# Designing a minibinder for a YmaF family protein from Bacillales

Target sequence: MRDNHYHDIEYIWWDNRVVAVHKHSFSTQTSVNDGHQHVVQGTTKDTVQGLDQHVHSFEGQTTFDDGHVHYFRGWTGPPIVIPNRGHYHEFAGMTSYNDGHTHSFKGATSILKAPGGVNI

Starting minibinder: NSAYKKFKAITKLMDQIIKITNRKAKKGKLSKKEAAAIMARLMRLMDEMDPEGMQKLLDELLNN

Predicted starting complex, target first:
């Protein structure tokens, strides 16, 4: 599907530097603490434009493991461009403190392909 | 890439603080209430993307 330019003058002016609002999926395992781990998975929130590059926030609930769940939230890093493929983000975060512990997690989001296979 | 370097620094600090806090709590050097407060403070620093505040927290944990 062809990429549509925004018709507003503000959007046209930003076209070379603005990434359209989008989301990524993610799935990773937490650190092992107290002999167990959880899966952190979901979909990020919409693009948040930073000073130089965009990021995403995310939140959710882990899988139920070892008799409990945790809540999590976090932020991605800036986009990592894969030439001719698209971009993804690294992410990291921590779970809520439950049952005397918390977990950390890290990963990479799904790749969002650039329209027509050209990098942004 | 300064944004990427900041992200990596925040991630490393988060991991260090979590590991040390969990270790101290397991050894009985922190009460459950103290560990929860440290984790809440860390989560707020992560939301603010404040590596300087995170480094201060880490230093406090290492000096306790």
């Amino acid at each position: 599907m062809r990429d549509n330019h925004y018709h507003d003058i503000e959007y046209i002016w930003w076209d070379n530097r603005v990434v359209a609002v989008h989301k990524h999926s993610f799935s990773t395992q937490t650190s092992v603490n107290d002999g167990h781990q959880h899966v952190v998975q979901g979909t990020t929130k919409d693009t948040v434009q930073g000073l130089d590059q965009h990021v995403h926030s995310f939140e959710g609930q882990t899988t139920f493991d070892d008799g409990h769940v945790h809540y999590f939230r976090g932020w991605t890093g800036p986009p990592i461009v894969i030439p001719n493929r698209g971009h993804y983000h690294e992410f990291a975060g921590m779970t809520s403190y439950n049952d005397g512990h918390t977990h950390s997690f890290k990963g990479a989001t799904s790749i969002l392909k650039a329209p027509g296979g050209v990098n942004i | 890439n300064s944004a990427y370097k900041k992200f990596k620094a925040i991630t490393k600090l988060m991991d260090q603080i979590i590991k040390i806090t969990n270790r101290k709590a397991k050894k009985g050097k922190l009460s459950k209430k103290e560990a929860a407060a440290i984790m809440a403070r860390l989560m707020r620093l992560m939301d603010e993307m404040d590596p300087e505040g995170m480094q201060k927290l880490l230093d406090e944990l290492l000096n306790n």

All structures and binding outcomes here come from prediction, and none was checked by experiment.

## Round 1: A to E at position 35

Binder A35, in helix 2, rested against target Y97. With glutamate there, the design was predicted to bind better, and it became the parent sequence. E35 kept the contact and added a hydrogen bond to Y97, although binder I18 lost touch with target M94. The likely benefit was a side chain able to both lie along the tyrosine and accept a hydrogen bond from it.

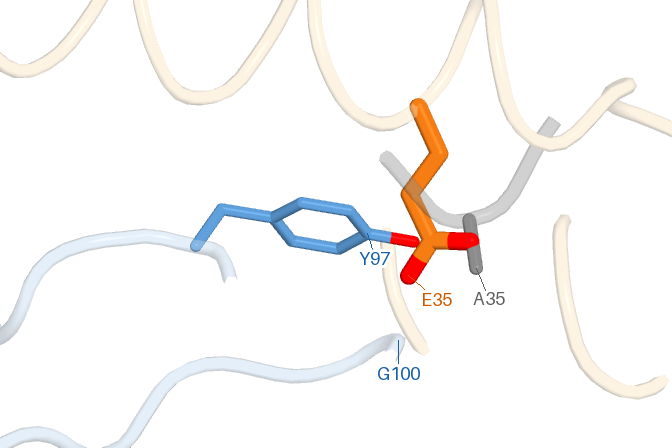
A to E at binder position 35, with the old side chain in gray, the new one in orange, and target Y97 and G100 in blue. Each close-up shows one of several predicted models, with close polar atoms joined by dashes; the text goes by what most predictions agree on, which may be fewer bonds.

## Round 2: M to F at position 49

M49, in the binder loop after helix 2, had no consistent target contact in this parent sequence. The modelled interaction got weaker, and the change was dropped. F49 found no lasting partner either, so the contacts did not explain the loss.

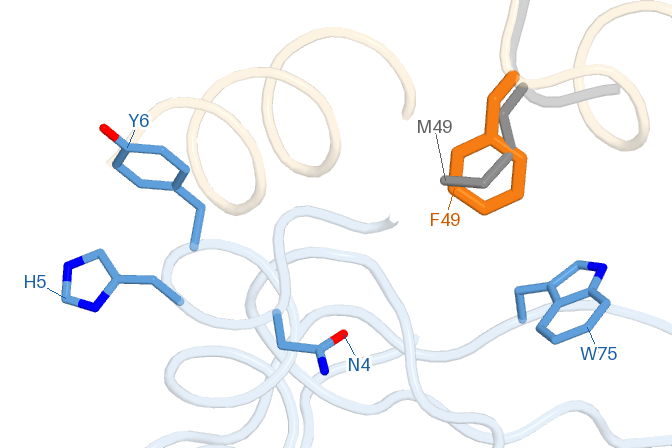
M to F at binder position 49, shown with target N4, H5, Y6 and W75.

## Round 3: K to H at position 6

Binder K6 sat in helix 1 without a stable hold on the target. Histidine was predicted to impair binding, so lysine stayed. H6 did not engage the target, and binder M43 lost its contact with target M94. Any effect was probably indirect, perhaps because histidine favors a helix less than lysine does.

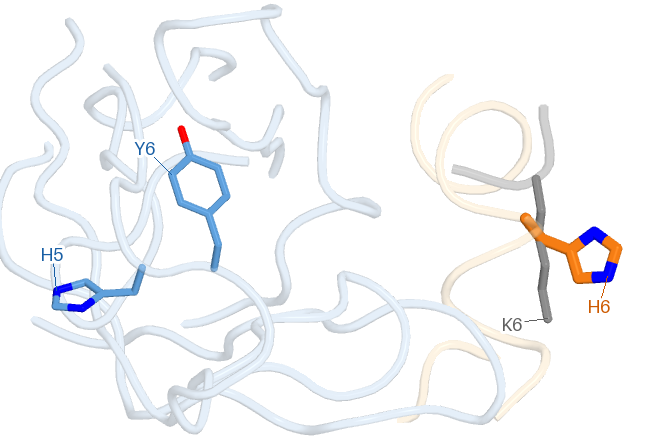
K to H at binder position 6, near target H5 and Y6.

## Round 4: N to R at position 22

N22, in binder helix 1, only grazed target N33. The arginine variant was expected to be a stronger binder and was carried forward. R22 hydrogen-bonded to target N33 and the backbone of T102, while binder D47 gained a contact with target R73. Arginine's length and multiple hydrogen-bond donors probably helped it span these two loop residues.

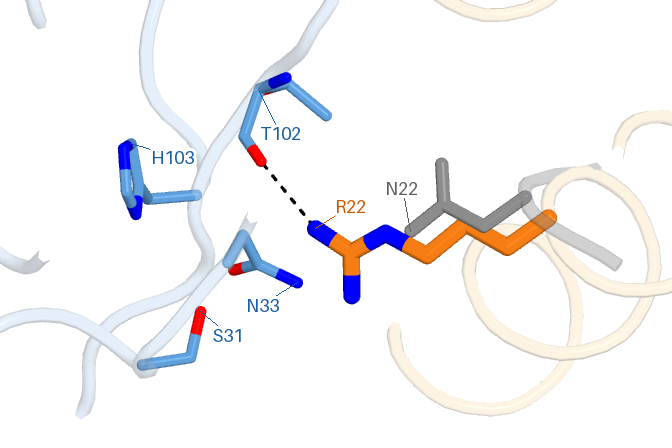
N to R at binder position 22, with target S31, N33, T102 and H103.

## Round 5: A to I at position 3, R to A at 22, M to Q at 43, D to N at 47

Binder A3 touched target P78, and R22 bonded to target N33 and T102. In binder helix 2, M43 lay across target M94, T95 and S96, while D47 formed a salt bridge with target R73 and a backbone hydrogen bond with W75.

The variant was predicted to bind far worse and was discarded. It could not be placed reliably on the target. Losing hydrogen-bond donors, a hydrophobic side chain and a charge together may have been too much, but no single change could be blamed.

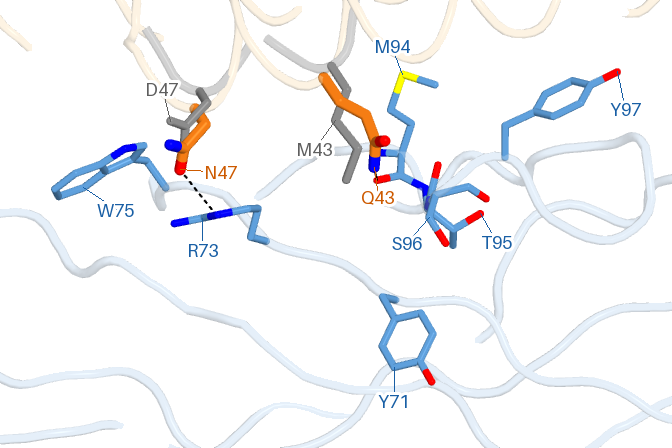
M to Q at binder position 43 and D to N at 47, with target residues including R73, W75 and M94.

## Round 6: F to L at position 7, R to T at 22, M to D at 43, M to Q at 49

Binder F7, in helix 1, nestled against target T76, G77, E90 and F91. R22 reached target N33 and T102, M43 covered target M94 to S96, and M49 now touched target W75.

The modelled interaction got much weaker, and the parent sequence was retained. No trustworthy binding arrangement emerged. Removing the broad ring at position 7 and placing a charge beside target M94 were plausible causes, though neither was tested alone.

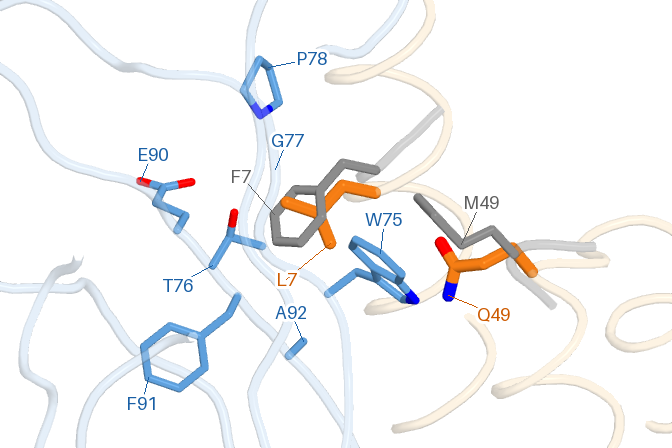
F to L at binder position 7 and M to Q at 49, with target W75 to P78 and E90 to A92.

## Round 7: T to V at position 11, I to L at 20, R to Y at 22, E to A at 35

Binder T11 lay against target A92 and K106, while I20 had no regular partner on the target. R22 bonded to target N33 and T102, and E35 to target Y97.

This combination was predicted to bind more weakly and was set aside. V11 and Y22 preserved their predecessors' contacts, and L20 made none. A35 no longer held Y97, and binder K32 lost its hydrogen bond to the backbone of target G100. Undoing round 1 was a likely contributor, although the other changes could have mattered.

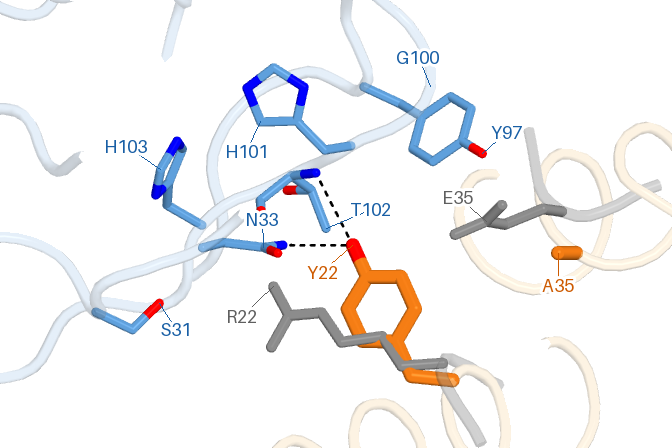
R to Y at binder position 22 and E to A at 35, with target residues including N33, Y97, G100 and T102.

## Round 8: A to Y at position 3

A3, near the start of binder helix 1, touched only target P78. Tyrosine was expected to make a weaker binder and was not adopted. Y3 contacted target V55, G77 and P78 and hydrogen-bonded to the T76 backbone. However, neighboring binder Y4 lost both its packing and its hydrogen bond with target E90. The bulky ring may have shifted the helix end, sacrificing an interaction worth more than the new ones.

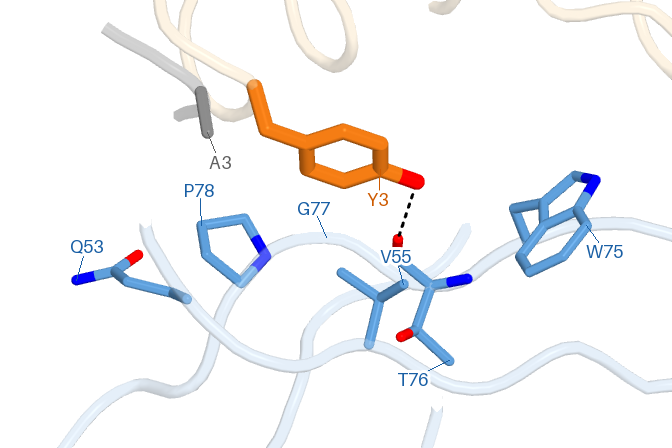
A to Y at binder position 3, with target residues including V55, T76, G77 and P78.

## Round 9: A to E at position 3, R to G at 22, K to G at 32, A to P at 36

Binder A3 met target P78, and R22 bonded to target N33 and T102. In helix 2, binder K32 bonded to the target G100 backbone and A36 sat against target Y97.

Together the changes were predicted to impair binding severely, and none was kept. The binder's position became uncertain. Glycine and proline tend to destabilize helices, so the fold may have suffered along with the contacts, but the individual effects were not separated.

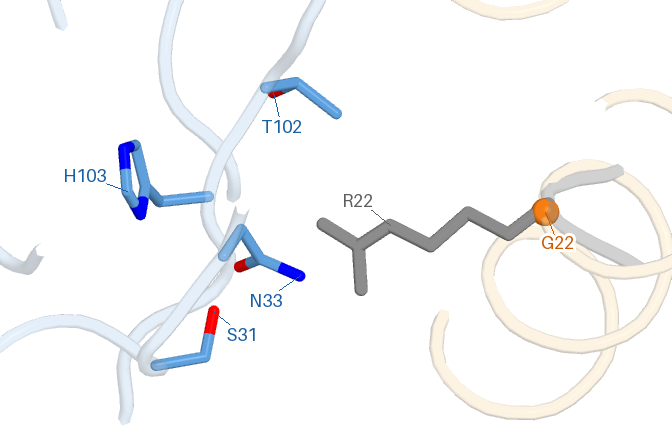
R to G at binder position 22, with the variant overlaid on the earlier design's pose beside target S31, N33, T102 and H103.

## Round 10: M to L at position 14, M to T at 39, L to F at 42, D to Y at 47

Binder M14 lay over target G93. M39 contacted target M94, Y97 and T102, L42 also met target M94, and D47 paired with target R73 and the W75 backbone.

This design was expected to be a much weaker binder and was rejected. The prediction gave no dependable placement. Reshaping the hydrophobic cluster around M94 while removing the salt bridge probably spoiled the fit, with each change's share unknown.

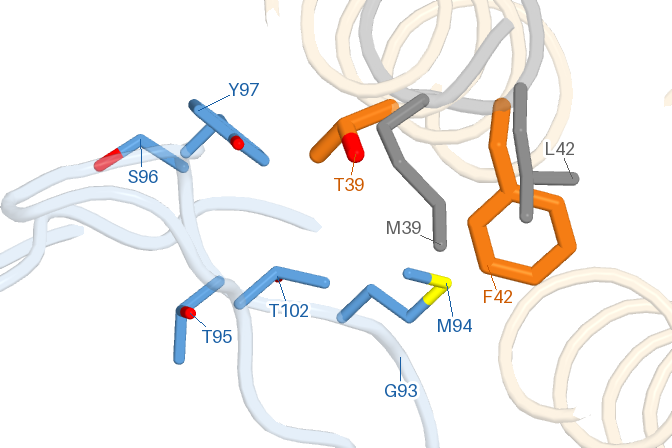
M to T at binder position 39 and L to F at 42, with target G93 to Y97 and T102.

## Round 11: A to T at position 36

The methyl group of binder A36 rested on target Y97. With threonine, the design was predicted to bind far more weakly, so alanine remained.

T36 still touched Y97, and binder M14, I18 and M43 gained contacts with target A92, M94 and Y97, respectively. Yet binder Y4 let go of target E90, and R22 lost its bond to target N33. These scattered effects suggested that a larger, branched residue, less suited to a helix, had altered how the whole binder sat.

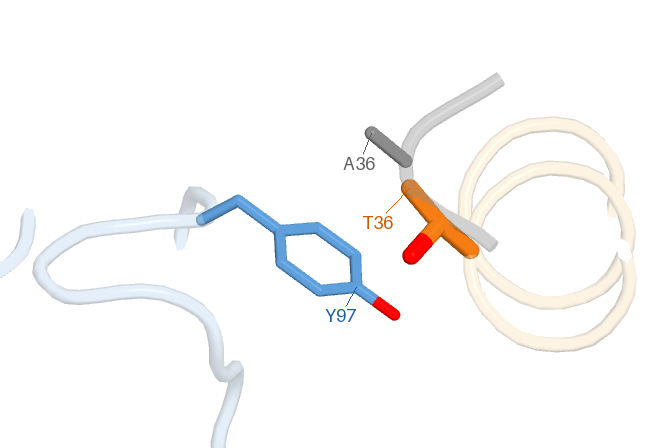
A to T at binder position 36, beside target Y97.

## Round 12: M to R at position 49

Binder M49 leaned from its loop onto target W75. Arginine was predicted to improve binding, giving a new parent sequence. R49 touched the same tryptophan, so the contacts alone did not explain the gain. A cation–π attraction to the ring was one possibility, which neither methionine nor the phenylalanine of round 2 could provide.

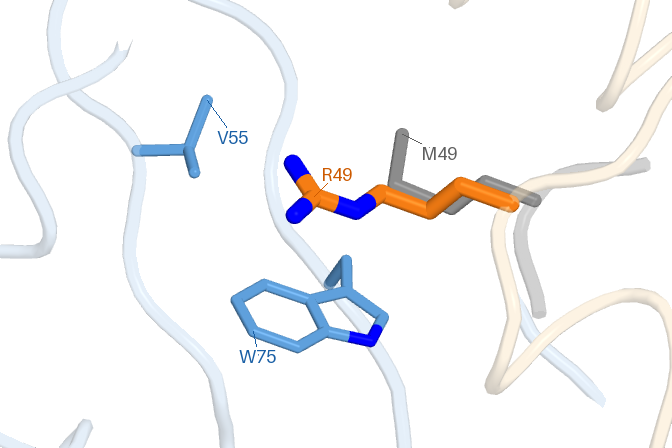
M to R at binder position 49, with target V55 and W75.

## Round 13: T to V at position 11

Binder T11 contacted target A92 and K106. Predicted binding was essentially unchanged with valine, and the parent sequence stood. The similarly shaped V11 made the same contacts, suggesting that the threonine hydroxyl contributed little.

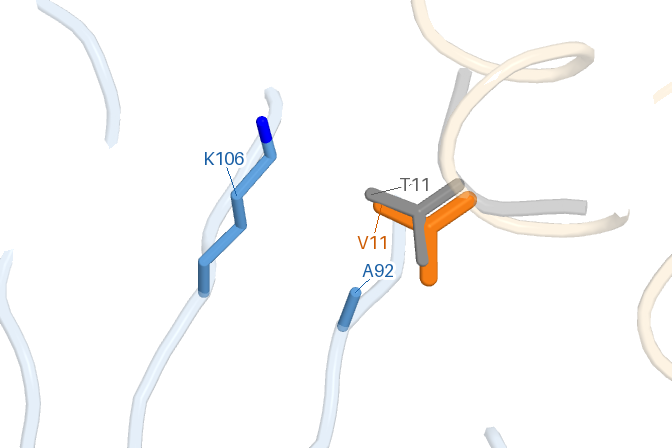
T to V at binder position 11, against target A92 and K106.

## Round 14: A to D at position 40

A40, in binder helix 2, had no persistent target contact. The modelled interaction stayed about as strong, and the change was not retained. D40 also stayed clear of the target, probably explaining why its charge was tolerated. Binder M43 lost a contact with target F72 at no evident cost.

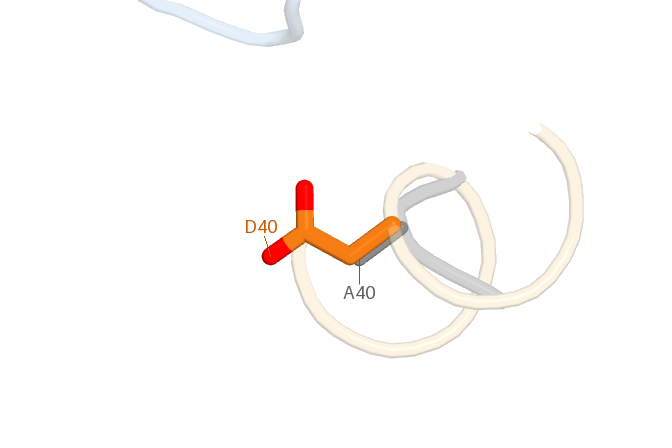
A to D at binder position 40, with no target residue close enough to be drawn.

## Round 15: T to V at position 11, I to M at 18, A to D at 40, D to E at 47

Binder T11 met target A92 and K106, I18 only brushed target M94 and S104, and A40 was free of the target. D47 held target R73 and the W75 backbone.

The variant was predicted to bind more tightly, and all four changes entered the parent sequence. M18 settled against M94 and S104, D40 just reached target Y97, and V11 and E47 maintained the existing contacts. Since V11 and D40 had each been neutral alone, closer packing by the flexible M18 or a better reach by E47 seemed likelier explanations. Neither was isolated, and a joint effect remained possible.

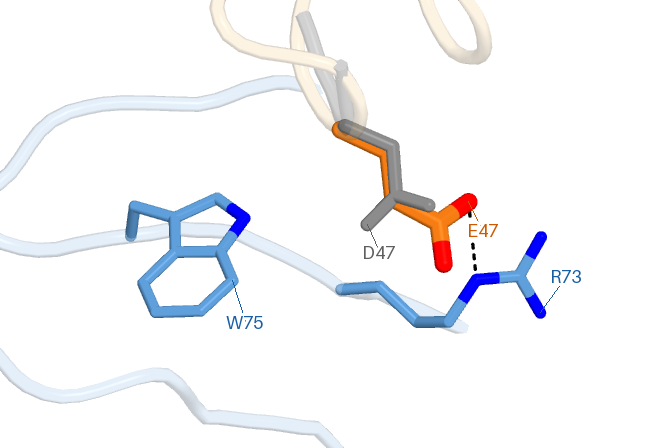
D to E at binder position 47, with target R73 and W75.

## Round 16: D to E at position 15

D15, in binder helix 1, formed a salt bridge with target K106. Glutamate made little difference to predicted binding and was not taken up. E15 only skimmed K106, and binder V11 lost its contact with that lysine. The contacts did not reveal why these losses mattered so little.

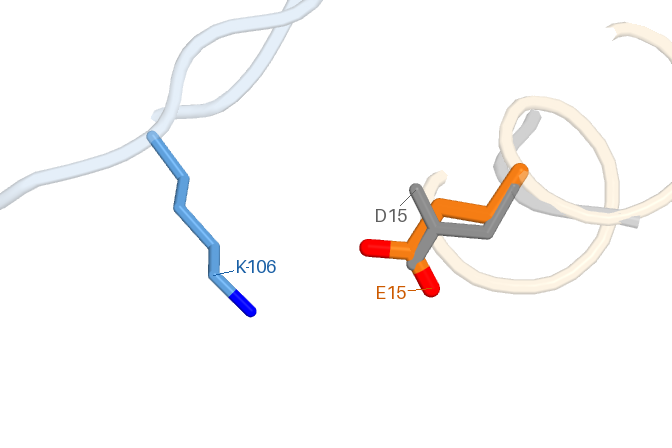
D to E at binder position 15, next to target K106.

## The final design

The best design came from round 15 and was predicted to bind far better than the start, with a confidently modelled interface. It carried V11, M18, R22, E35, D40, E47 and R49.

Final sequence: NSAYKKFKAIVKLMDQIMKITRRKAKKGKLSKKEEAAIMDRLMRLMEERDPEGMQKLLDELLNN

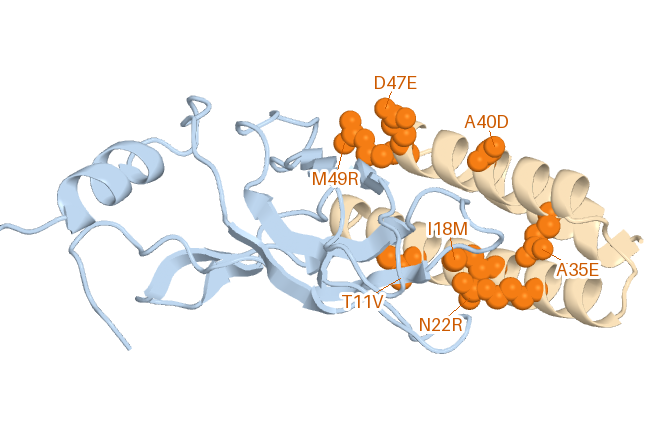
The final complex, with the target in pale blue, the binder in pale orange and side chains differing from the start as orange spheres.

## What this target wants from a binder

The predictions favored two helices laid across the target's strands, with a hydrophobic center. Binder M18, M39, L42 and M43 surrounded target M94, M14 covered target G93, and the F7 ring rested by target T76, G77, E90 and F91. Support for these residues came from their contacts and from combined changes, so their individual importance remained uncertain.

Around that center, the predictions favored complementary polar groups: binder Y4 and K8 at target E90, an acid at position 47 for target R73, and K32 at the target G100 backbone. The clearest predicted gains came from long, charged side chains, namely binder E35 at target Y97, R22 at target N33 and T102, and R49 at target W75. Position 11 accepted threonine or valine, 15 either acid, and 40 alanine or aspartate.

Alanine was favored at position 3 and especially at 36, where larger residues added contacts but cost the binder's hold on target E90. The predictions also argued against histidine at 6, phenylalanine at 49, and combinations that stripped several established contacts or put glycine and proline into the helices.